Q: The target is an HPt domain-containing protein from Planctomycetota.

Target sequence: MRLLNFEMMTNLQNTEPLTNDNNLNLYATLSIFVTKAPRLMDCIQETIKSENITELEEYAAKLIIFSDNAQLEGFTQRVKNLIIAARENNFHIAEKEVESLRESFEKMTKMVCSAI

Starting nanobody, numbered sequentially along the chain: DVQLVESGGGLVQPGGSLRLSCAASGRTFSTSAMGWFRQAPGKAREFVVAINRDGTILDAVSLEGRFTISRDNAKNTVYLQINSLRPEDTAVYYCASSPRGSGMWVVLEDRYAYWGQGTLVTVSS

In silico complex, binder last:
């Protein structure tokens, strides 16, 4: 049986030992990211509307710390691309990037919640 | 840095089979998780199958085992074998790489830093 989430969810729910440090660390860091990212994305979106590059970079740097700790390499790269767009005064592109990040975040949390 | 190039897409009849290839460059291929995703017209991109560095495979249950991933480290290439093709399998298929990817979380798009440009598979009667 090749249920994508079934075997992993069963291991996490019923038998997966908490002593597996790699799984425990990734679950913990992903949980922190899920908790912190929504406000940071809201703040970034406000800095895009006000075209405040200095504050944008500060919030984005915090977001990167959390996504990097969760080993979300793709998400981290997209936040870096958002910073680049803002530095080049392409705030329309930056707005599209933060909207895309928010959509990806919601898709990811739906999958993570299902696995719990 | 990793560059990924997909190939093997094309027009196929329902019930047919197709083998997609993803040639990878870079020094971390053998230690990376590799995944296949697809995006049908008008739909969100979705997970198909992945192989971790230790050879463990995760696949989407909804695809009923019709999609098989394999890895050839000597050629720095991953393959996607698609069997019993259906019209709903029509999509752009993407290869992705996660140098630190492991465990069940390789199903998350946001784990993958590197992506190919995609190859189109069209299944039509």
């Amino acid at each position: 049986m090749r249920l994508l989430n079934f075997e992993m969810m069963t291991n996490l729910q019923n038998t997966e030992p908490l002593t597996n440090d790699n799984n425990l660390n990734l679950y913990a860091t992903l949980s922190i990211f899920v908790t912190k990212a929504p406000r940071l994305m809201d703040c970034i979106q406000e800095t895009i509307k006000s075209e405040n590059i200095t504050e944008l970079e500060e919030y984005a740097a915090k977001l990167i710390i959390f996504s990097d700790n969760a080993q979300l390499e793709g998400f981290t790269q997209r936040v870096k691309n958002l910073i680049i767009a803002a530095r080049e005064n392409n705030f329309h592109i930056a707005e599209k990037e933060v909207e895309s990040l928010r959509e990806s975040f919601e898709k990811m949390t739906k999958m993570v919640c299902s696995a719990i | 840095d990793v560059q990924l190039v997909e190939s093997g897409g094309g027009l196929v009849q329902p019930g047919g089979s197709l083998r997609l290839s993803c040639a990878a460059s870079g020094r971390t291929f053998s230690t990376s998780a590799m995944g296949w995703f697809r995006q049908a017209p008008g739909k969100a991109r979705e997970f198909v199958v992945a192989i971790n560095r230790d050879g463990t495979i995760l696949d989407a249950v909804s695809l009923e085992g019709r999609f098989t991933i394999s890895r050839d480290n000597a050629k720095n290439t991953v393959y996607l074998q698609i069997n019993s093709l259906r019209p709903e399998d029509t999509a752009v298929y993407y290869c992705a790489s996660s140098p630190r990817g492991s465990g069940m979380w390789v199903v998350l798009e946001d784990r993958y830093a590197y992506w190919g440009q995609g190859t189109l598979v069209t299944v039509s009667s």

All structures and binding outcomes here are computed, not measured.

The first design makes the binder replacements D59F in CDR2 and P99N in CDR3. D59 grazes target L3, and P99 grazes target E73. What happens?

A: Computed binding is about level, so the starting nanobody remains the working design. F59 packs on target Q13 and forms a backbone hydrogen bond with it, while N99 bonds to target E73 through its backbone. Binder R111 loses its bond to target Q71, which may offset these gains.

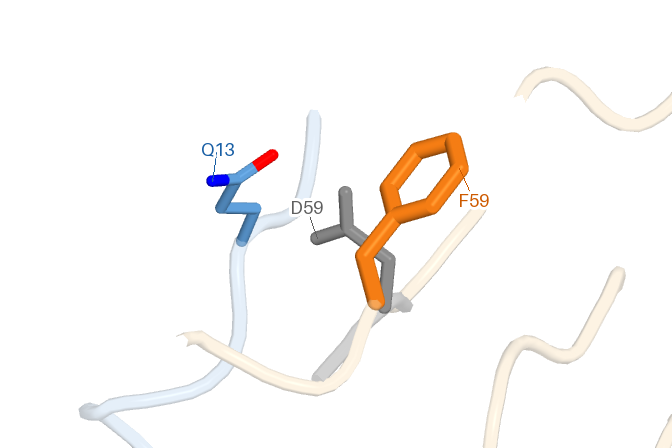
D59F near target Q13, with the old binder laid onto the new pose; the old side chain is gray, the new one orange and target residues blue. The close-ups each come from a single predicted structure, whose polar contacts are dashed; some don't hold up in repeat predictions, and the text doesn't count them.

Q: R100 in CDR3 rests against target E73. What does R100K do?

A: The design ranks about the same and is not kept. K100 still packs on E73 and adds a hydrogen bond through its backbone. Either long, positive side chain seems to suit this acidic neighbor.

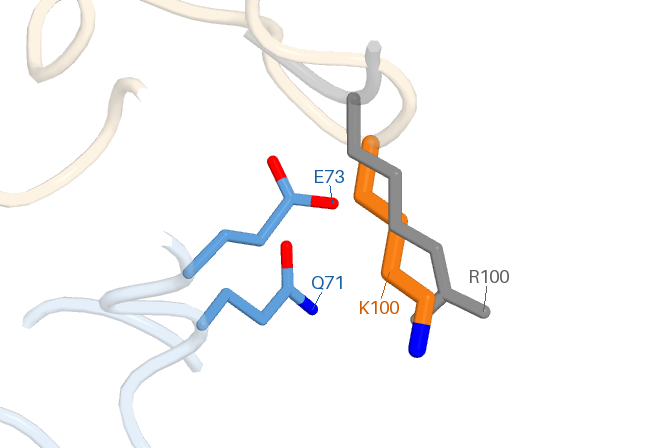
R100K with target Q71 and E73.

Q: How about L58I in CDR2 with G103T in CDR3? L58 packs on target L4, and G103 has no steady partner.

A: The predicted effect is neutral, and the working design stands. The pose shifts: I58 meets target T15, while T103 still finds no lasting contact. Binder R100 gains a salt bridge to target D68, but binder W105 leaves target L26, so the changes may cancel.

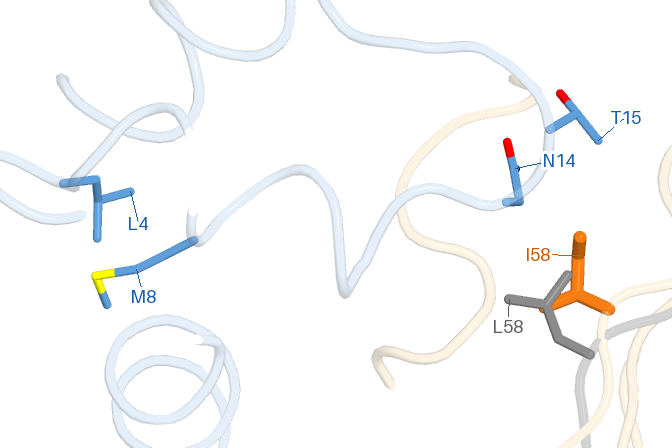
L58I with target L4, M8, N14 and T15.

Q: In CDR3, Y112 brushes target G74 and A113 packs on target E73. What follows from Y112F and A113S?

A: Computed binding goes down, and the pair is dropped. No reliable pose emerges, so contacts cannot tell us whether removing the tyrosine hydroxyl or adding one at 113 is responsible.

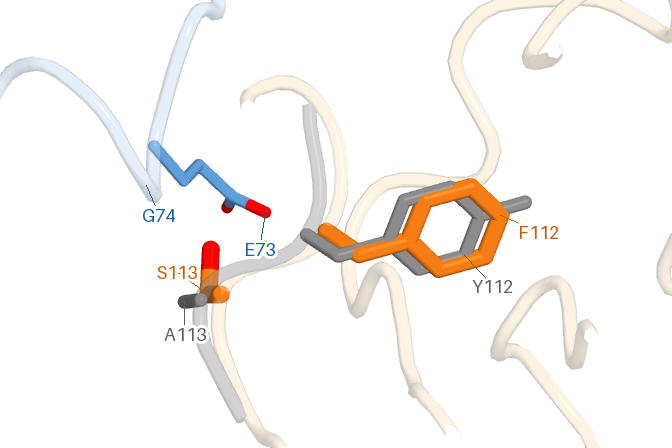
A113S and Y112F near target E73 and G74, with the variant laid onto the earlier design's pose.

Q: Next come W105I and D110F in CDR3. W105 packs on target L26, Y27 and L30. D110 touches target L72 and F75, forms a salt bridge with R78, and hydrogen-bonds to S104 and the backbone of E73 through F75. How does this fare?

A: It outperforms in silico and becomes the working design. In a shifted pose, I105 packs on target L26 and L72. F110 keeps the backbone bonds and nestles among target L72, F75, L101, S104, F105 and M108. Filling this mostly hydrophobic pocket probably repays the lost salt bridge, though neither replacement is tested alone.

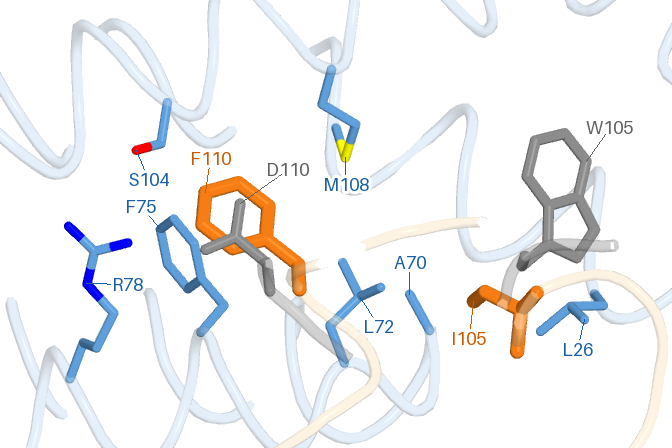
D110F and W105I with target L26, A70, L72, F75, R78, S104 and M108.

Q: Binder L58 now just reaches target T10, and A113 sits against target E73. What about L58F with A113H?

A: This design is less likely to bind, by the model, and is set aside. F58 only skims target T10 and N11, while H113 packs on target Q77 instead of E73. Histidine may fit poorly there, but the cause is uncertain, especially as binder D59 and V61 gain backbone bonds to the target.

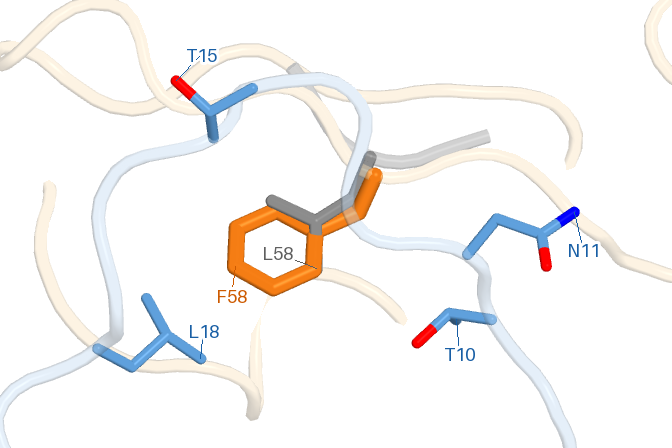
L58F with target T10, N11, T15 and L18.

Q: Binder R100 packs on and bonds to target E73, and F110 fills the pocket around target F75. What do R100N and F110D do?

A: Computed binding falls sharply, so neither is kept. The model finds no convincing pose. Restoring aspartate would strip the pocket of its aromatic ring, and asparagine removes a positive charge beside E73; both could contribute.

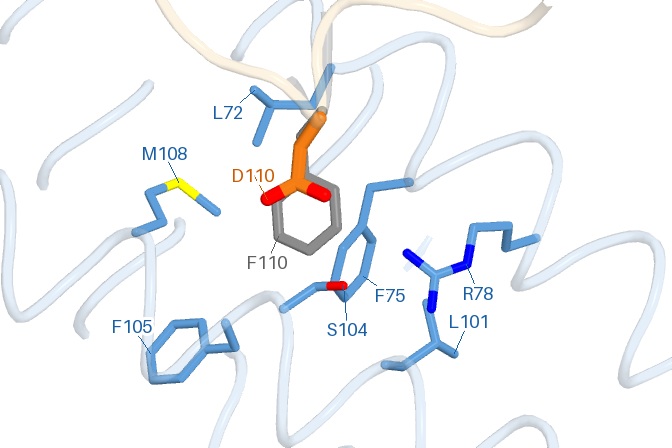
F110D with target L72, F75, R78, L101, S104, F105 and M108.

Q: In CDR3, S98 hydrogen-bonds to target E73, while R111 packs on target Q71 and bonds to its backbone. And with S98Q and R111P?

A: The design ranks far lower and is discarded. Its placement is uncertain. Proline could distort the backbone next to binder F110, or glutamine could crowd the space at 98.

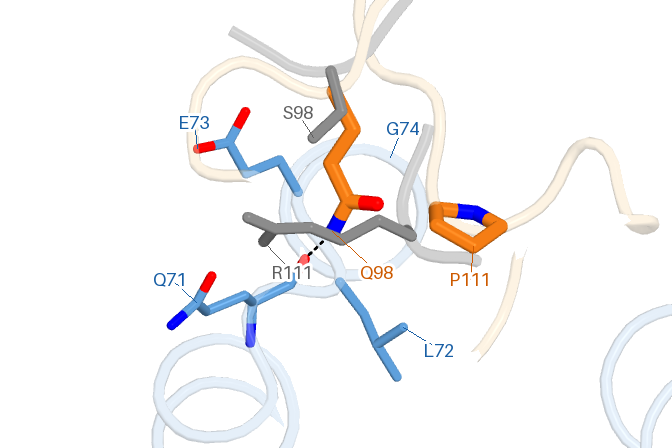
R111P and S98Q with target Q71, L72, E73 and G74.

Q: Binder G103 has no consistent target contact. What is the effect of G103L alone?

A: The predicted effect is strongly negative, with no dependable pose, so glycine stays. The loop may need its flexibility or lack room for leucine. Threonine was tolerated alongside L58I, but before the replacements at 105 and 110, so any restriction may depend on size or on the surrounding loop.

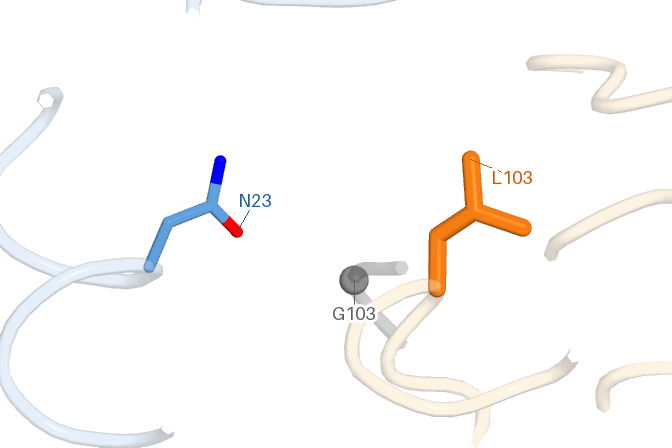
G103L near target N23, with the variant laid onto the earlier design's pose.

Q: In CDR3, L108 packs on target M108, M111 and V112, and Y112 lightly touches target G74. What comes of L108R and Y112D?

A: The pair underperforms badly in silico and is not carried forward. There is no trustworthy pose to inspect. Arginine would bring charge onto a hydrophobic helix face, and aspartate would put negative charge near target E73. Either is plausibly costly.

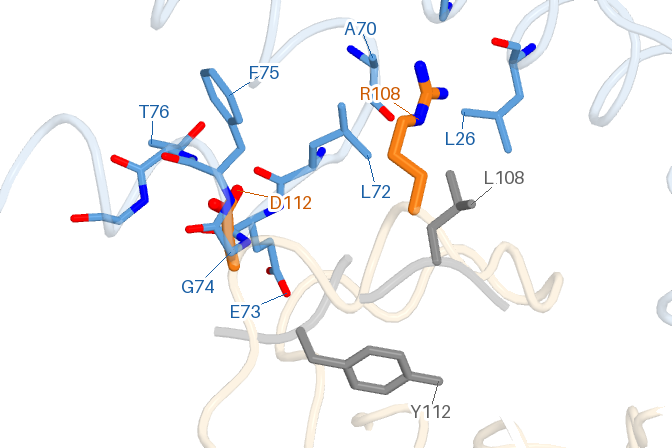
L108R and Y112D near target L26, L30, A70 and L72 through Q77, with the variant laid onto the earlier design's pose.

Q: Binder A113 lies against target E73. What does A113Y do by itself?

A: It is much less likely to bind, by the model, and alanine is retained. Without a settled pose, the reason is a guess, but a large ring may not fit where a methyl group sat.

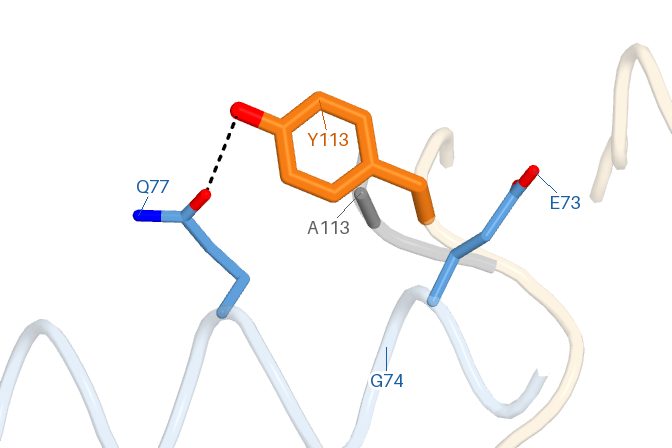
A113Y with target E73, G74 and Q77.

Q: T56 in CDR2 packs on target N14, and M104 in CDR3 on target L18. How do T56S and M104T compare?

A: They rank lower, leaving the working design as it is. The pose moves, S56 has no steady contact, and T104 only grazes target M8 and N23. Shrinking both side chains probably sacrifices useful packing.

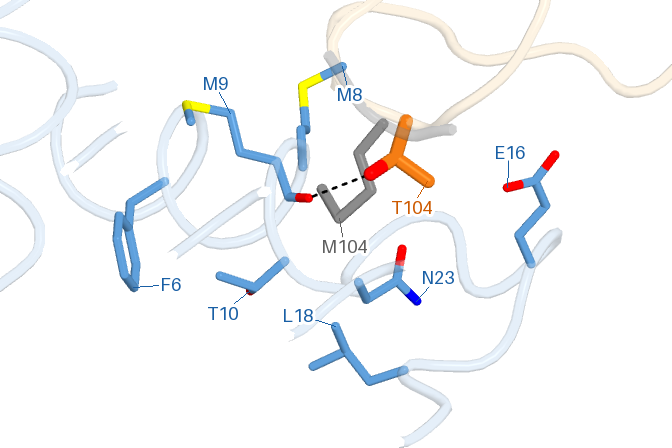
M104T with target F6, M8, M9, T10, E16, L18 and N23.

Q: Binder D59 brushes target M9 and Q13, while L108 lies on target M108, M111 and V112. What about D59N and L108I?

A: Computed binding drops steeply, no clear pose is found, and both are rejected. Isoleucine branches closer to the backbone than leucine, which might spoil the fit despite similar hydrophobicity. A cost from D59N cannot be excluded.

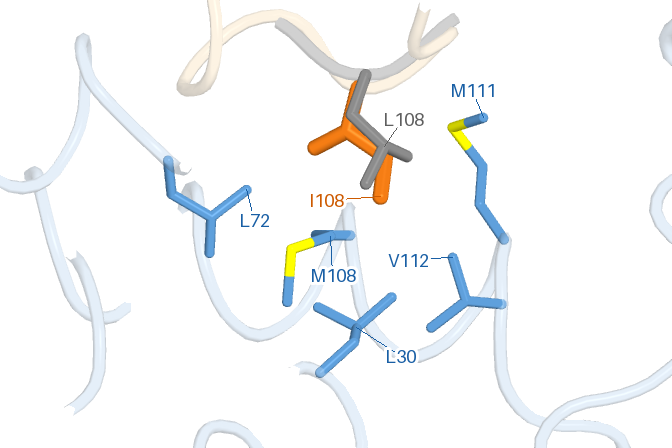
L108I near target L30, L72, M108, M111 and V112, with the variant laid onto the earlier design's pose.

Q: In CDR2, L58 makes slight contact with target T10, and D59 with target M9 and Q13. What happens with L58Q and D59L?

A: The predicted effect is negative, so the working design holds. The pose is unresolved, and those faint earlier contacts do not explain the decline.

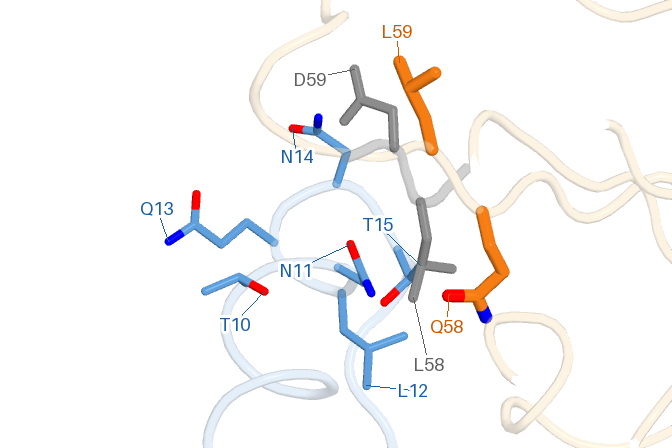
L58Q and D59L with target T10 through T15.

Q: Binder M104 packs on target L18, and R111 touches and hydrogen-bonds to target Q71. How do M104F and R111Y fare?

A: Computed binding goes up, making this the working design. F104 packs on target L26, Y27 and L30, the patch that binder W105 originally covered. Y111 only skims target Q71 through G74, while binder R100 gains packing on Q71. Returning a ring to that hydrophobic patch is a likely reason, although the two replacements are not separated.

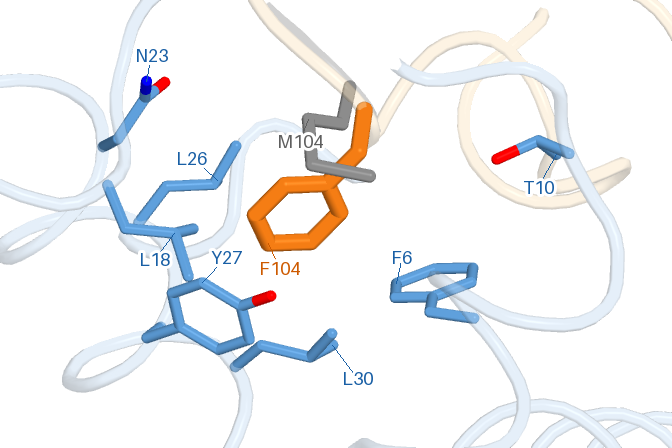
M104F with target F6, T10, L18, N23, L26, Y27 and L30.

Q: S102 in CDR3 makes glancing contact with target L26 and Q71. What does S102G do?

A: The design ranks higher and takes over as the working design. G102 hydrogen-bonds to target Q71 through its backbone. Binder I57 gains a backbone bond to target Q13 and binder L58 packs on target L12, though binder S98 loses its bond to target E73. Glycine probably allows a turn that seats the loop more comfortably.

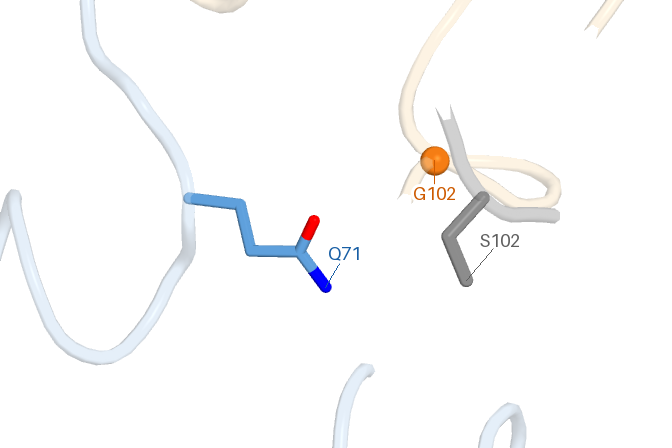
S102G with target Q71.

Q: Binder A113 still packs on target E73. What does A113Y do in this working design?

A: It underperforms in silico and is left out. Y113 reaches target E73 and Q77, but binder G101 loses its bond to target Q71, and binder L108 leaves target F6. The bulk appears to disturb the rest of CDR3, consistent with the earlier tyrosine and histidine results.

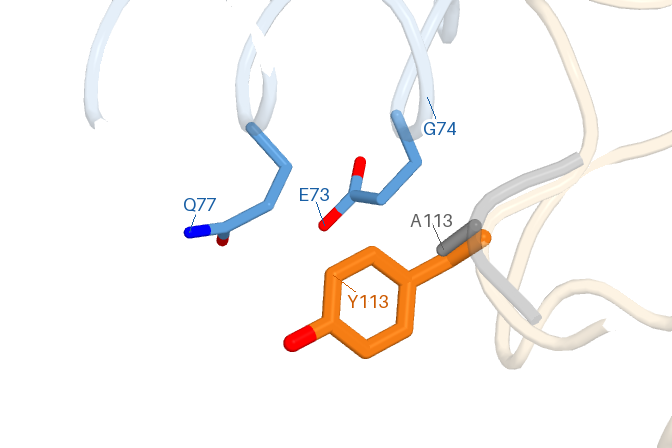
A113Y with target E73, G74 and Q77.

Q: Binder D59 now pairs backbones with target N11 and also hydrogen-bonds to target N11 and Q13. What about D59R?

A: Computed binding is essentially unchanged, and aspartate stays. R59 merely brushes target N11 through Q13, and binder I57 and V61 lose their backbone bonds to the target, while binder P99 gains packing on target E73. The contacts do not explain the even result, but this edge may matter less than CDR3.

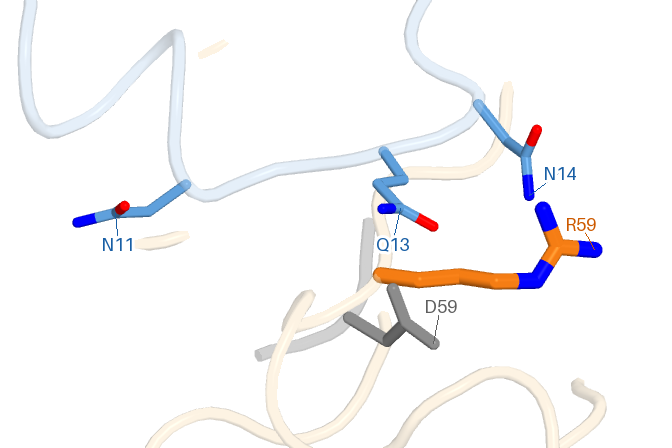
D59R with target N11, Q13 and N14.

Q: Which design is best overall?

A: The one carrying S102G, M104F, W105I, D110F and R111Y. It ranks far higher than the start and has a confidently predicted interface.

Its sequence is: DVQLVESGGGLVQPGGSLRLSCAASGRTFSTSAMGWFRQAPGKAREFVVAINRDGTILDAVSLEGRFTISRDNAKNTVYLQINSLRPEDTAVYYCASSPRGGGFIVVLEFYYAYWGQGTLVTVSS

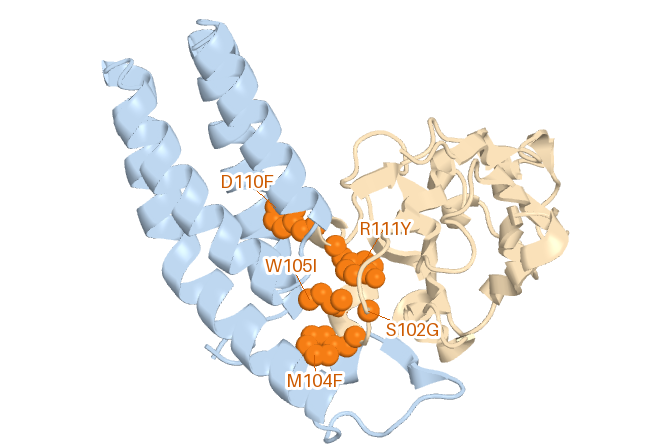
The whole final complex, with the target pale blue, the binder pale orange and side chains that differ from the start as orange spheres.

Q: What does this target want from a binder?

A: The predictions favor a hydrophobic CDR3 laid against the target's helices. Phenylalanine at binder 110 fills the pocket lined by target L72, F75, L101, F105 and M108, with backbone bonds to G74 and F75. Phenylalanine at binder 104 covers target F6, L26 and Y27, isoleucine at 105 meets target L30 and L72, and leucine at 108 lies on target M108 and M111.

Around that core, they favor flexible glycines at binder 101 to 103, with 101 and 102 bonding to target Q71, and a small alanine at 113. Binder R100 and E109 complement the charges of target E73 and K107. Binder I57, D59 and V61 pair backbones with the target stretch from M9 to Q13, where position 59 tolerates some variety.

The clearest things to avoid are tyrosine at binder 113 and leucine at 103. Paired replacements also caution against charge at 108, 110 or 112, isoleucine at 108, threonine at 104 and proline at 111, though their individual predicted costs remain unknown.